Side-chain substitutions in a helical minibinder against a lipocalin-like protein

The target is a lipocalin-like domain-containing protein from Empedobacter, and the binder is a 64-residue minibinder that lays two helices across it. The chemical problem is a mixed surface. Greasy and aromatic target residues (Y39, F76, L95) sit among acids (D29, D41), lysines (K88, K93) and polar side chains (N32, Q34, N37, T97), so a binder must bury nonpolar surface without stranding charge. Both the structures and the effects described here are computed, with each predicted complex judged at its binding interface; nothing has been measured.

Target sequence: MVLGSFVVTNAQTESETLNWLQENKPTLDHVNCQAYNLYGDYFEITDDYVKLYNDEKQYCKIYWKDVTKVTTEDNFFYLISNKKVDDKNVQLKMLITNTPARESFVNALRHMVDLKTTIAKSKLF

Starting binder sequence: MELTGAQQARVDAIQEKAGRRFIERARRASPDPEGFQLTPEQREQLKILRDFIRSDFIENLENQ

Predicted starting complex, target first:
Amino acid sequence: MVLGSFVVTNAQTESETLNWLQENKPTLDHVNCQAYNLYGDYFEITDDYVKLYNDEKQYCKIYWKDVTKVTTEDNFFYLISNKKVDDKNVQLKMLITNTPARESFVNALRHMVDLKTTIAKSKLF
Amino acid sequence: MELTGAQQARVDAIQEKAGRRFIERARRASPDPEGFQLTPEQREQLKILRDFIRSDFIENLENQ
Repeated sequence: MVLGSFVVTNAQTESETLNWLQENKPTLDHVNCQAYNLYGDYFEITDDYVKLYNDEKQYCKIYWKDVTKVTTEDNFFYLISNKKVDDKNVQLKMLITNTPARESFVNALRHMVDLKTTIAKSKLF
Repeated sequence: MELTGAQQARVDAIQEKAGRRFIERARRASPDPEGFQLTPEQREQLKILRDFIRSDFIENLENQ
């Protein structure tokens, strides 16, 4: 098993993708929730959501089903939801300075979003 | 953009906490944790991290 790498295939399950994200979240150098100006100390990844929180009981939670896209820019990337605060999307801005780790993390996020949004929409119709 | 003293103090605190986490992770991964020093590459990564935090903080202020 190759730790720290994530290769997206159609065979990877939601469970495998979630486990990889949880195992590899220590590679995140920094996370900020921009709609709330929350600079988080702790990042929680579950099968329903990602959550950024701090020691002051402030938190930002983004459900996978609400994610519209994952975009990249230089050393950072965004998990963008359709929820809004003051007409601004609730989104996480994330930094991973190690390039192979960043590429793998982005791939895993995109795959998780694909699994959660495509399957959910299919079941509703 | 010029930050107020309070804003700069907050940026400093965020940068310090994130920097400590970065350094500790690098230290644990090194072959000699007790004698650990950042490599030139790791120093550049830490600079990127600090610049990211300041830039993101300023962006959030301008969007409020």

In the starting design, which is the first template, helix 1 of the binder offers I14 to target Y39, K17 and R21 to D41, and R25 to D29 and the backbone of P26. Helix 2 places L49, F52 and I53 over the nonpolar patch around H30 and L95, with D56 and E59 facing K93.

The first design carries R21K+I53H, one substitution on each helix. It is predicted to impair binding greatly, and the template stays. R21 forms a salt bridge with target D41, and I53 packs against H30. The new complex is not predicted clearly enough to read its contacts. Lysine keeps the positive charge, so the polar histidine in a nonpolar contact may matter more, but the pair cannot be separated.

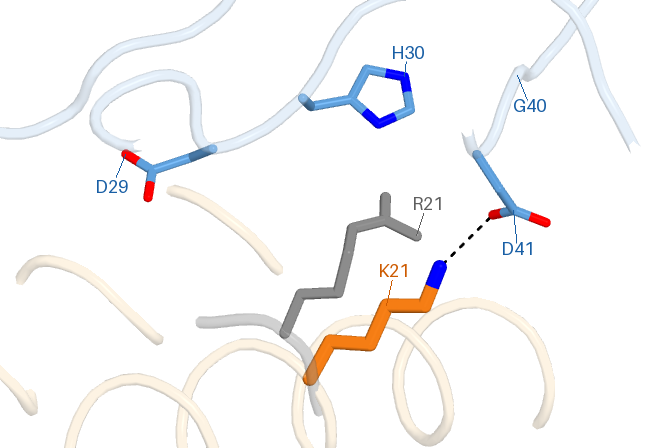
Close-up of R21K near target residues D29, H30, G40 and D41, with the old side chain gray, the new one orange and the target blue. The close-ups each come from a single predicted structure, whose polar contacts are dashed; some don't hold up in repeat predictions, and the text doesn't count them.

R25Y+F57K changes the end of helix 1 and the Y39-facing side of helix 2. Predicted affinity falls sharply, so the template is kept. R25 pairs with D29 and hydrogen-bonds to the backbone of P26, while F57 packs on Y39. Tyrosine cannot replace the positive charge beside D29, and lysine gives up an aromatic contact; either loss could contribute, though the new contacts are unresolved.

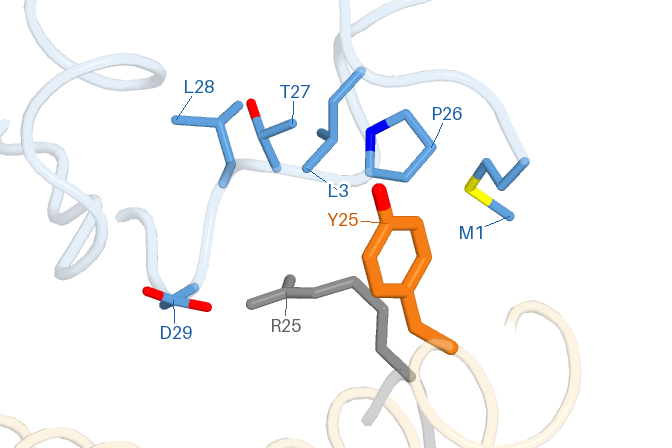
Close-up of R25Y, with target residues including P26, L28 and D29.

Q45H alters the start of the helix 2 contact surface. Predicted affinity is essentially unchanged, and the template stands. Q45 packs on target T97; H45 keeps that packing and adds a hydrogen bond to the same residue, while K17 gains a salt bridge with D55. Both side chains are polar, which probably explains why the exchange is tolerated.

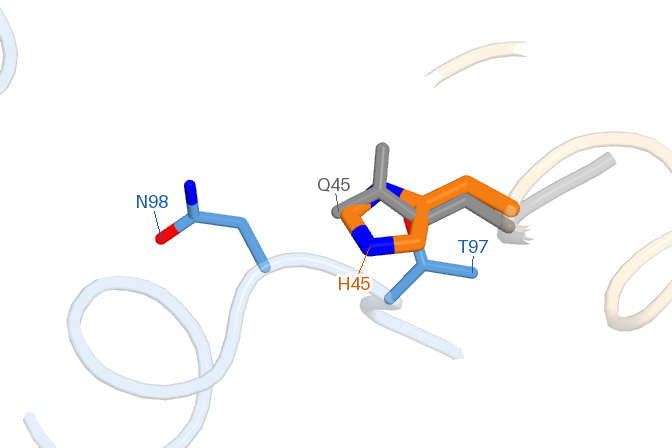
Close-up of Q45H, with target residues T97 and N98.

A18L+R25H enlarges a small helix 1 residue and changes the one that pairs with D29. The design is predicted to impair binding, and the template does not change. A18 makes only slight contact with D29 and H30, whereas R25 makes the salt bridge and the backbone hydrogen bond described above. Histidine is a less dependable positive charge than arginine, a possible reason for the loss, but leucine's added bulk may also contribute.

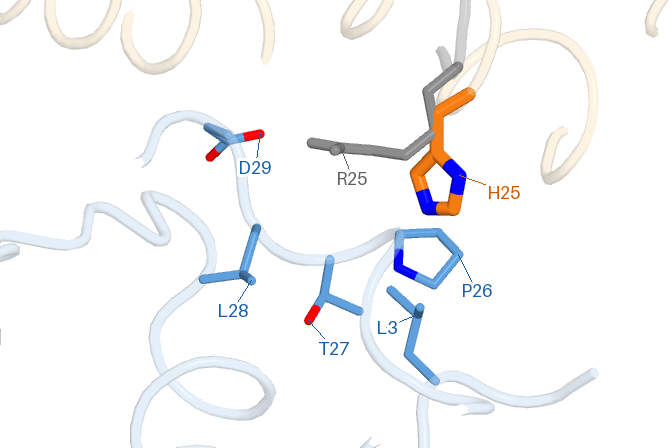
Close-up of R25H, with target residues including P26, L28 and D29.

L49W+F52H changes two neighbors in the nonpolar center of helix 2. Predicted affinity drops by a large margin; the template remains. L49 packs on D29, H30 and L95, and F52 on H30, F76, K93 and L95. The replacements bring a much larger ring at one position and a more polar one at the other, a combination that seems to suit this patch poorly. Their separate effects are unknown.

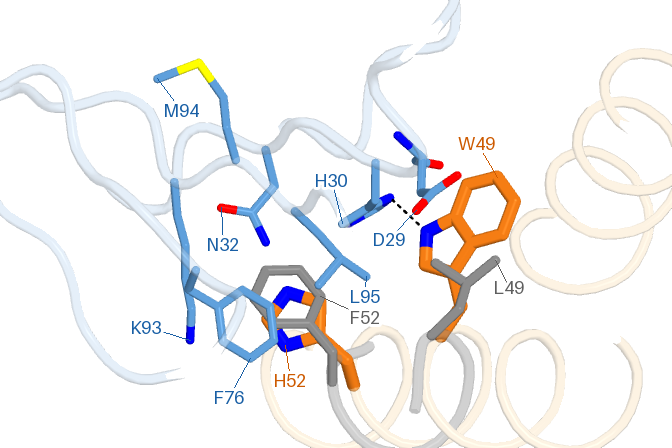
Close-up of L49W and F52H, with target residues including H30, F76, K93 and L95.

R21N+L49R removes a charge from helix 1 and adds one to helix 2. It is predicted to impair binding, so the template is retained. Asparagine cannot form R21's salt bridge with D41, and arginine puts a charge where L49 touches L95. Both changes look unfavorable on chemical grounds, but the design does not show which one dominates.

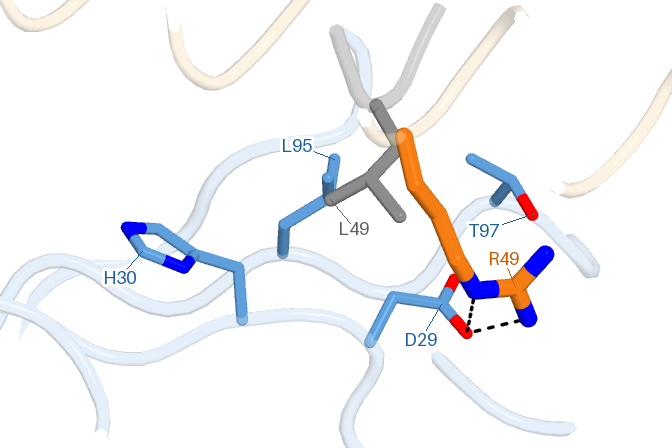
Close-up of L49R, with target residues D29, H30, L95 and T97.

I48S+F57A trims two side chains on helix 2. Predicted affinity hardly moves, and the template is unchanged. I48 loses its packing on T97 once it becomes serine, A57 keeps only a trace of F57's contact with Y39, and F22 no longer packs on D29. These losses would suggest a weaker interface, so the contacts do not explain the neutral result.

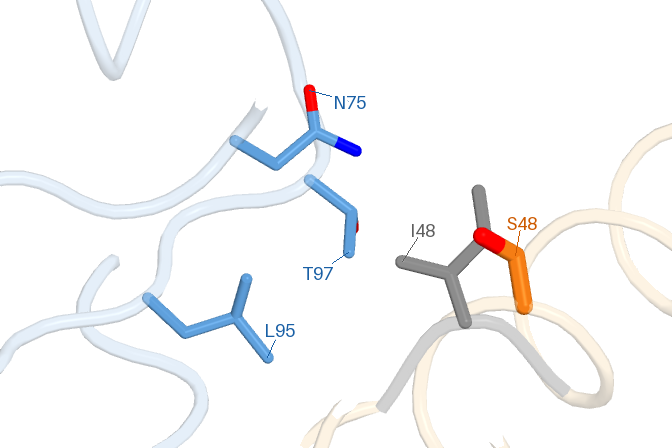
Close-up of I48S, with target residues N75, L95 and T97.

F52P is a single substitution in the middle of helix 2. It is predicted to impair binding severely, leaving the template as it was. The phenylalanine packs on H30, F76, K93 and L95. Proline removes that aromatic side chain and also disfavors a continuous helix, so both the contact and its support are probably disturbed.

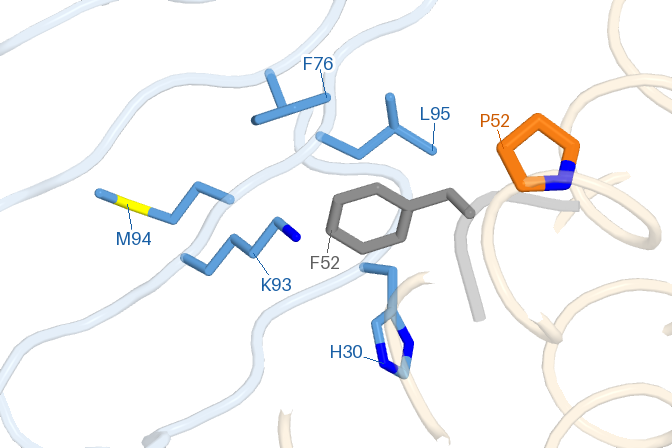
Close-up of F52P, the variant laid onto the earlier design's pose, with target residues H30, F76, K93, M94 and L95.

L49F tests a larger nonpolar side chain on its own. Predicted affinity falls, and the template holds. Leucine packs on D29, H30 and L95; the new contacts cannot be read with confidence. Since phenylalanine is also nonpolar, its size or shape is the likelier difficulty.

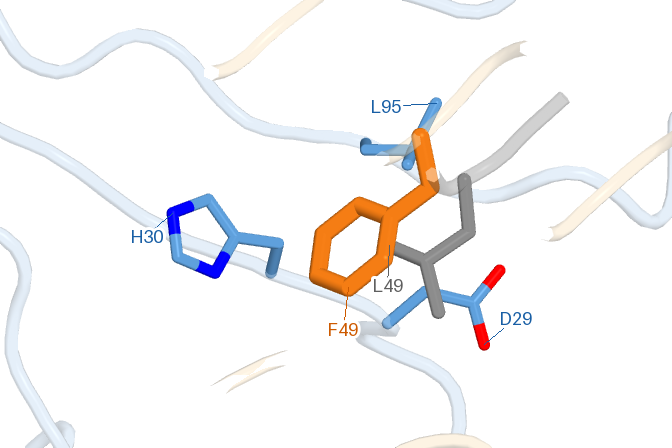
Close-up of L49F, with target residues D29, H30 and L95.

R10K+F52K places lysine at two positions. The design is predicted to bind far less well than the template, which is kept. R10 has no steady target contact here, while F52 packs on the patch that includes F76 and K93. Putting a positive charge near K93 in place of an aromatic ring is a likely cause, although R10K was not tested separately.

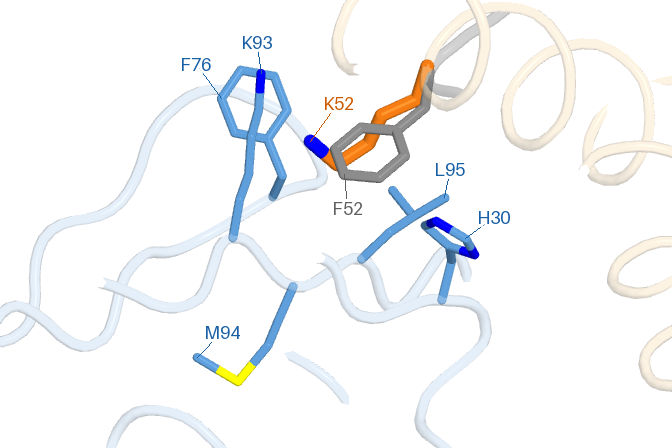
Close-up of F52K, the variant laid onto the earlier design's pose, with target residues H30, F76, K93, M94 and L95.

I48E+L49I makes one helix 2 position acidic and reshapes its nonpolar neighbor. It is predicted to improve binding greatly, and both substitutions enter the template. E48 still packs on T97 and gains a hydrogen bond to N75. I49 keeps its contacts with D29 and L95 but loses H30. Elsewhere, R10 gains a hydrogen bond to N37 and F22 loses its packing on D29. The acid may suit the polar surroundings of T97 and N75, but the gain belongs to the pair.

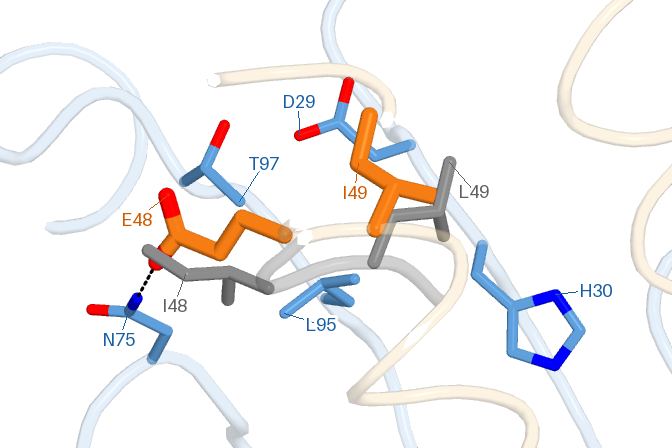
Close-up of L49I and I48E, with target residues D29, H30, N75, L95 and T97.

R10I+R25K removes one charge from helix 1 and exchanges another for a similar one. Predicted affinity stays level with the new template, which is not replaced. I10 loses the hydrogen bonds R10 makes to the side chain and backbone of N37. K25 keeps the hydrogen bonds to the backbone of P26 and L28, but not the packing on P26 or the salt bridge with D29. Isoleucine cannot make R10's polar contacts, which may offset any benefit at position 25.

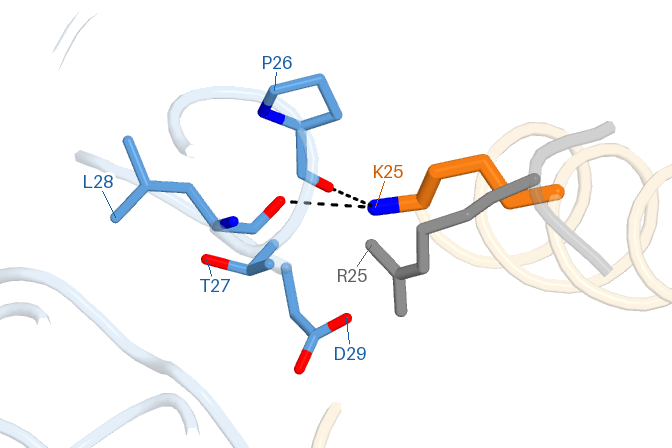
Close-up of R25K from the design that also carries R10I, with target residues P26, T27, L28 and D29.

R25K is then made alone. It is predicted to improve binding, and K25 joins the template. The same backbone hydrogen bonds to P26 and L28 remain, and the packing on P26 and the salt bridge with D29 are again lost. K17 gains a salt bridge with D55, and D56 packs on N32. Lysine preserves the positive charge, but the contacts at position 25 do not themselves account for the gain.

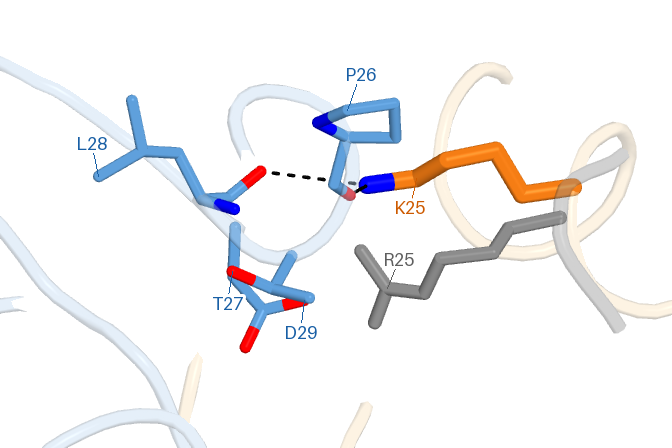
Close-up of R25K as a single substitution, with target residues P26, T27, L28 and D29.

F57Y+N60L adds a hydroxyl to one helix 2 residue and removes an amide from another. Predicted affinity falls steeply, and the template stays in place. Y57 still packs on Y39, and its backbone gains a hydrogen bond there. L60 packs on Q34 and N37 but loses N60's hydrogen bond to N37; R10 also loses its contacts with N37 and Y39. A leucine that cannot hydrogen-bond among polar residues is a plausible weakness, though F57Y is not cleared.

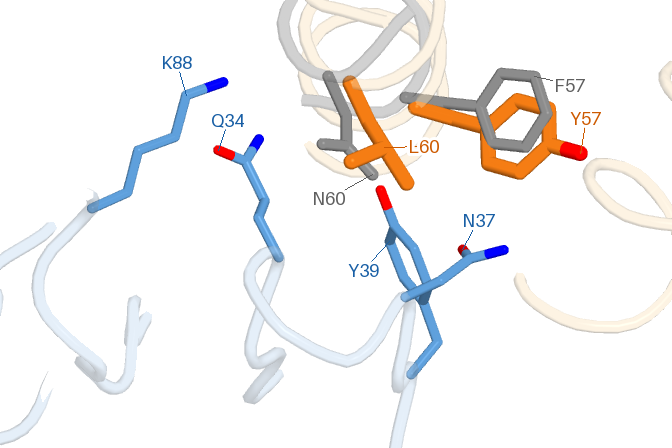
Close-up of N60L and F57Y, with target residues Q34, N37, Y39 and K88.

E2P+D56T changes a loop residue near the start of the binder and an acid on helix 2. It is predicted to improve binding, and both substitutions are carried forward. Position 2 has no steady target contact before or after. T56 gives up D56's salt bridge with K93 and its bonds to N32 and Q34, keeping packing on N32 and a hydrogen bond to K93. N60 gains a hydrogen bond to N32, while R10 loses its contacts with N37 and Y39. E59 still pairs with K93, which may make the second acid dispensable, but E2P could also contribute.

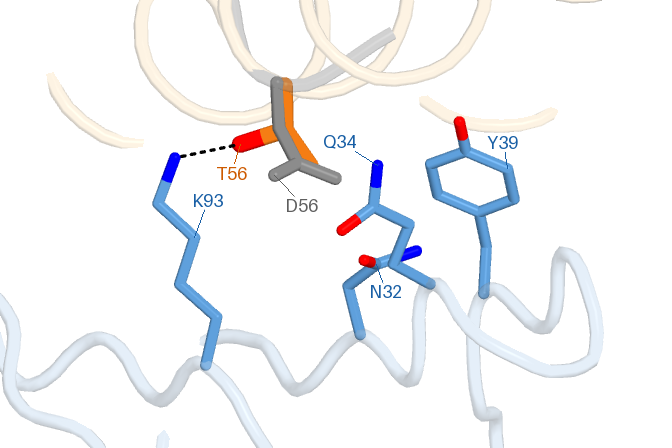
Close-up of D56T, with target residues N32, Q34, Y39 and K93.

R20E+E44R swaps the charges of two residues that lie away from the target. Predicted affinity is about the same, so the template is not updated. Neither position has a steady target contact in either form. Small shifts occur elsewhere: T56 moves its packing from N32 to Q34 and Y39, and N60 loses hydrogen bonds to N32 and Y39. The absence of direct contact fits the neutral result.

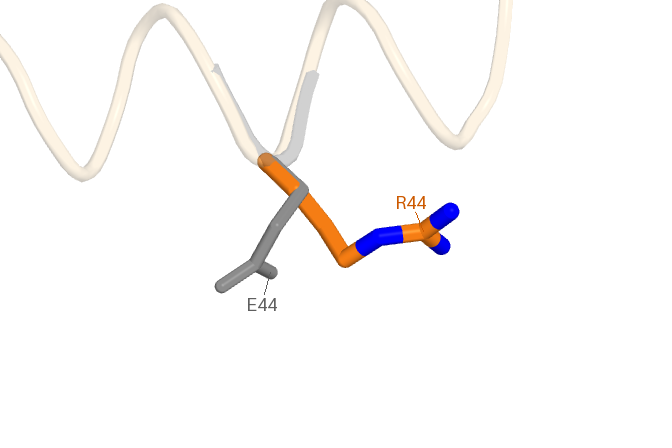
Close-up of E44R, which has no target residue close enough to be drawn.

E48I+I49L restores the starting residues at two adjacent positions. Predicted affinity shows no clear change, and the template keeps E48 and I49. I48 packs on T97 as E48 does, and L49 regains packing on H30 beside D29 and L95. R21 loses its salt bridge with D41, while F22 regains packing on D29. Both pairs therefore appear workable here, and the earlier large gain from the opposite exchange may depend on the rest of the sequence.

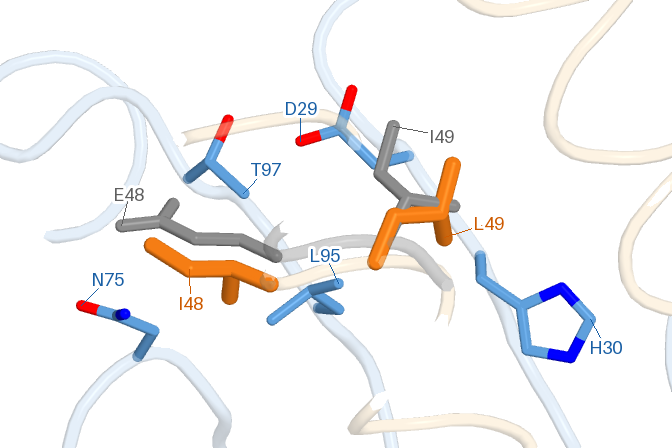
Close-up of I49L and E48I, with target residues D29, H30, N75, L95 and T97.

E48N+E59N neutralizes two acids on helix 2. It is predicted to impair binding strongly, and the template is kept. N48 gains packing on L95 and a hydrogen bond to T97, but N59 retains only slight contact with Q34 and K93 in place of E59's salt bridge with K93. Losing that charge pair is a reasonable explanation, though the two substitutions are not isolated.

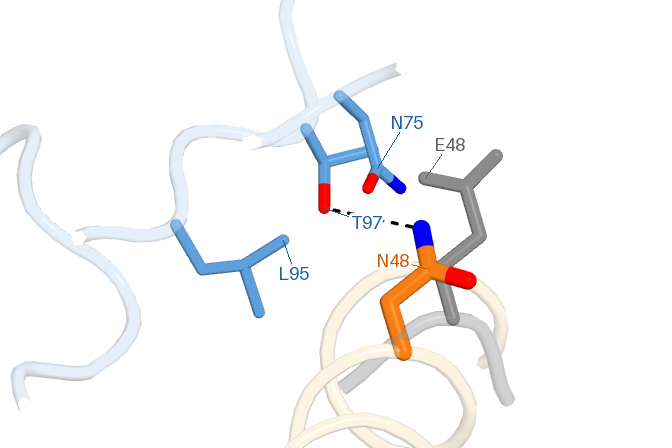
Close-up of E48N, with target residues N75, L95 and T97.

R21I+F57L puts branched nonpolar side chains on both helices. Predicted affinity falls by a wide margin, and the template is unchanged. R21 packs on and pairs with D41, while F57 packs on Y39. Isoleucine cannot answer the acid's charge, and leucine lacks an aromatic ring; the first loss seems the more serious chemically, but the design does not separate them.

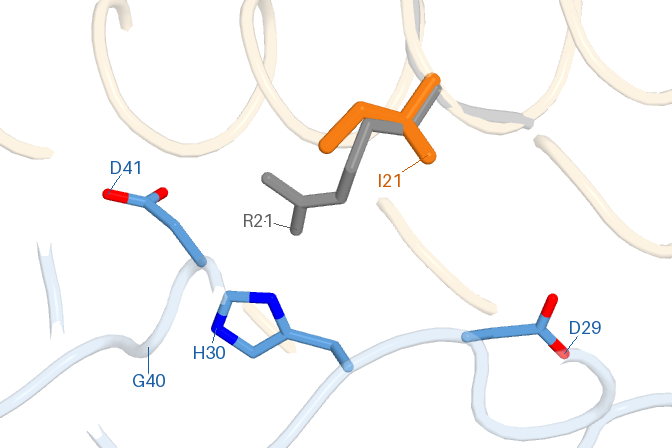
Close-up of R21I, the variant laid onto the earlier design's pose, with target residues D29, H30, G40 and D41.

The best design overall is the one reached with E2P+D56T, which also carries R25K, I48E and L49I. It is predicted to bind far better than the starting design.

Best binder sequence: MPLTGAQQARVDAIQEKAGRRFIEKARRASPDPEGFQLTPEQREQLKEIRDFIRSTFIENLENQ

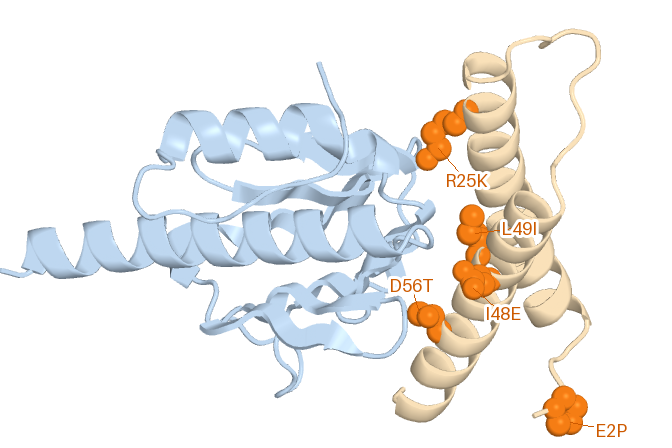
The whole final complex, with the target pale blue, the binder pale orange and the side chains that differ from the start shown as orange spheres.

Taken together, the predictions favor a binder with a nonpolar center and well-placed charges around it. F52 is the clearest requirement: it covers H30, F76, K93 and L95, and histidine, proline and lysine all accompany large predicted losses. Position 49 favors leucine or isoleucine over D29 and L95; phenylalanine alone is unfavorable, and tryptophan and arginine appear only in weaker pairs. I53 is best left nonpolar against H30, with less certainty.

On helix 1, a positive charge at position 21 is favored opposite D41, although every change there came with another. Position 25 favors lysine over arginine, with hydrogen bonds to the backbone of P26 and L28; tyrosine and histidine occur only in poorer pairs. I14 on Y39 and K17 near D41 and D55 are worth keeping, but neither was varied.

Near K93, the predictions support E59 with threonine at position 56, while asparagine at 59 and a second acid at 56 look less favorable; both inferences come from paired substitutions. N60 is better kept polar near N32, Q34 and Y39. Position 57 is less settled: phenylalanine suits Y39, yet alanine was tolerated in one pair. Positions 45 and 48, beside T97, accept more variety, and position 48 needs no single type of side chain. The main things to avoid are polar or helix-breaking replacements at F52, oversized rings at 49, and loss of the charges facing D41 and K93.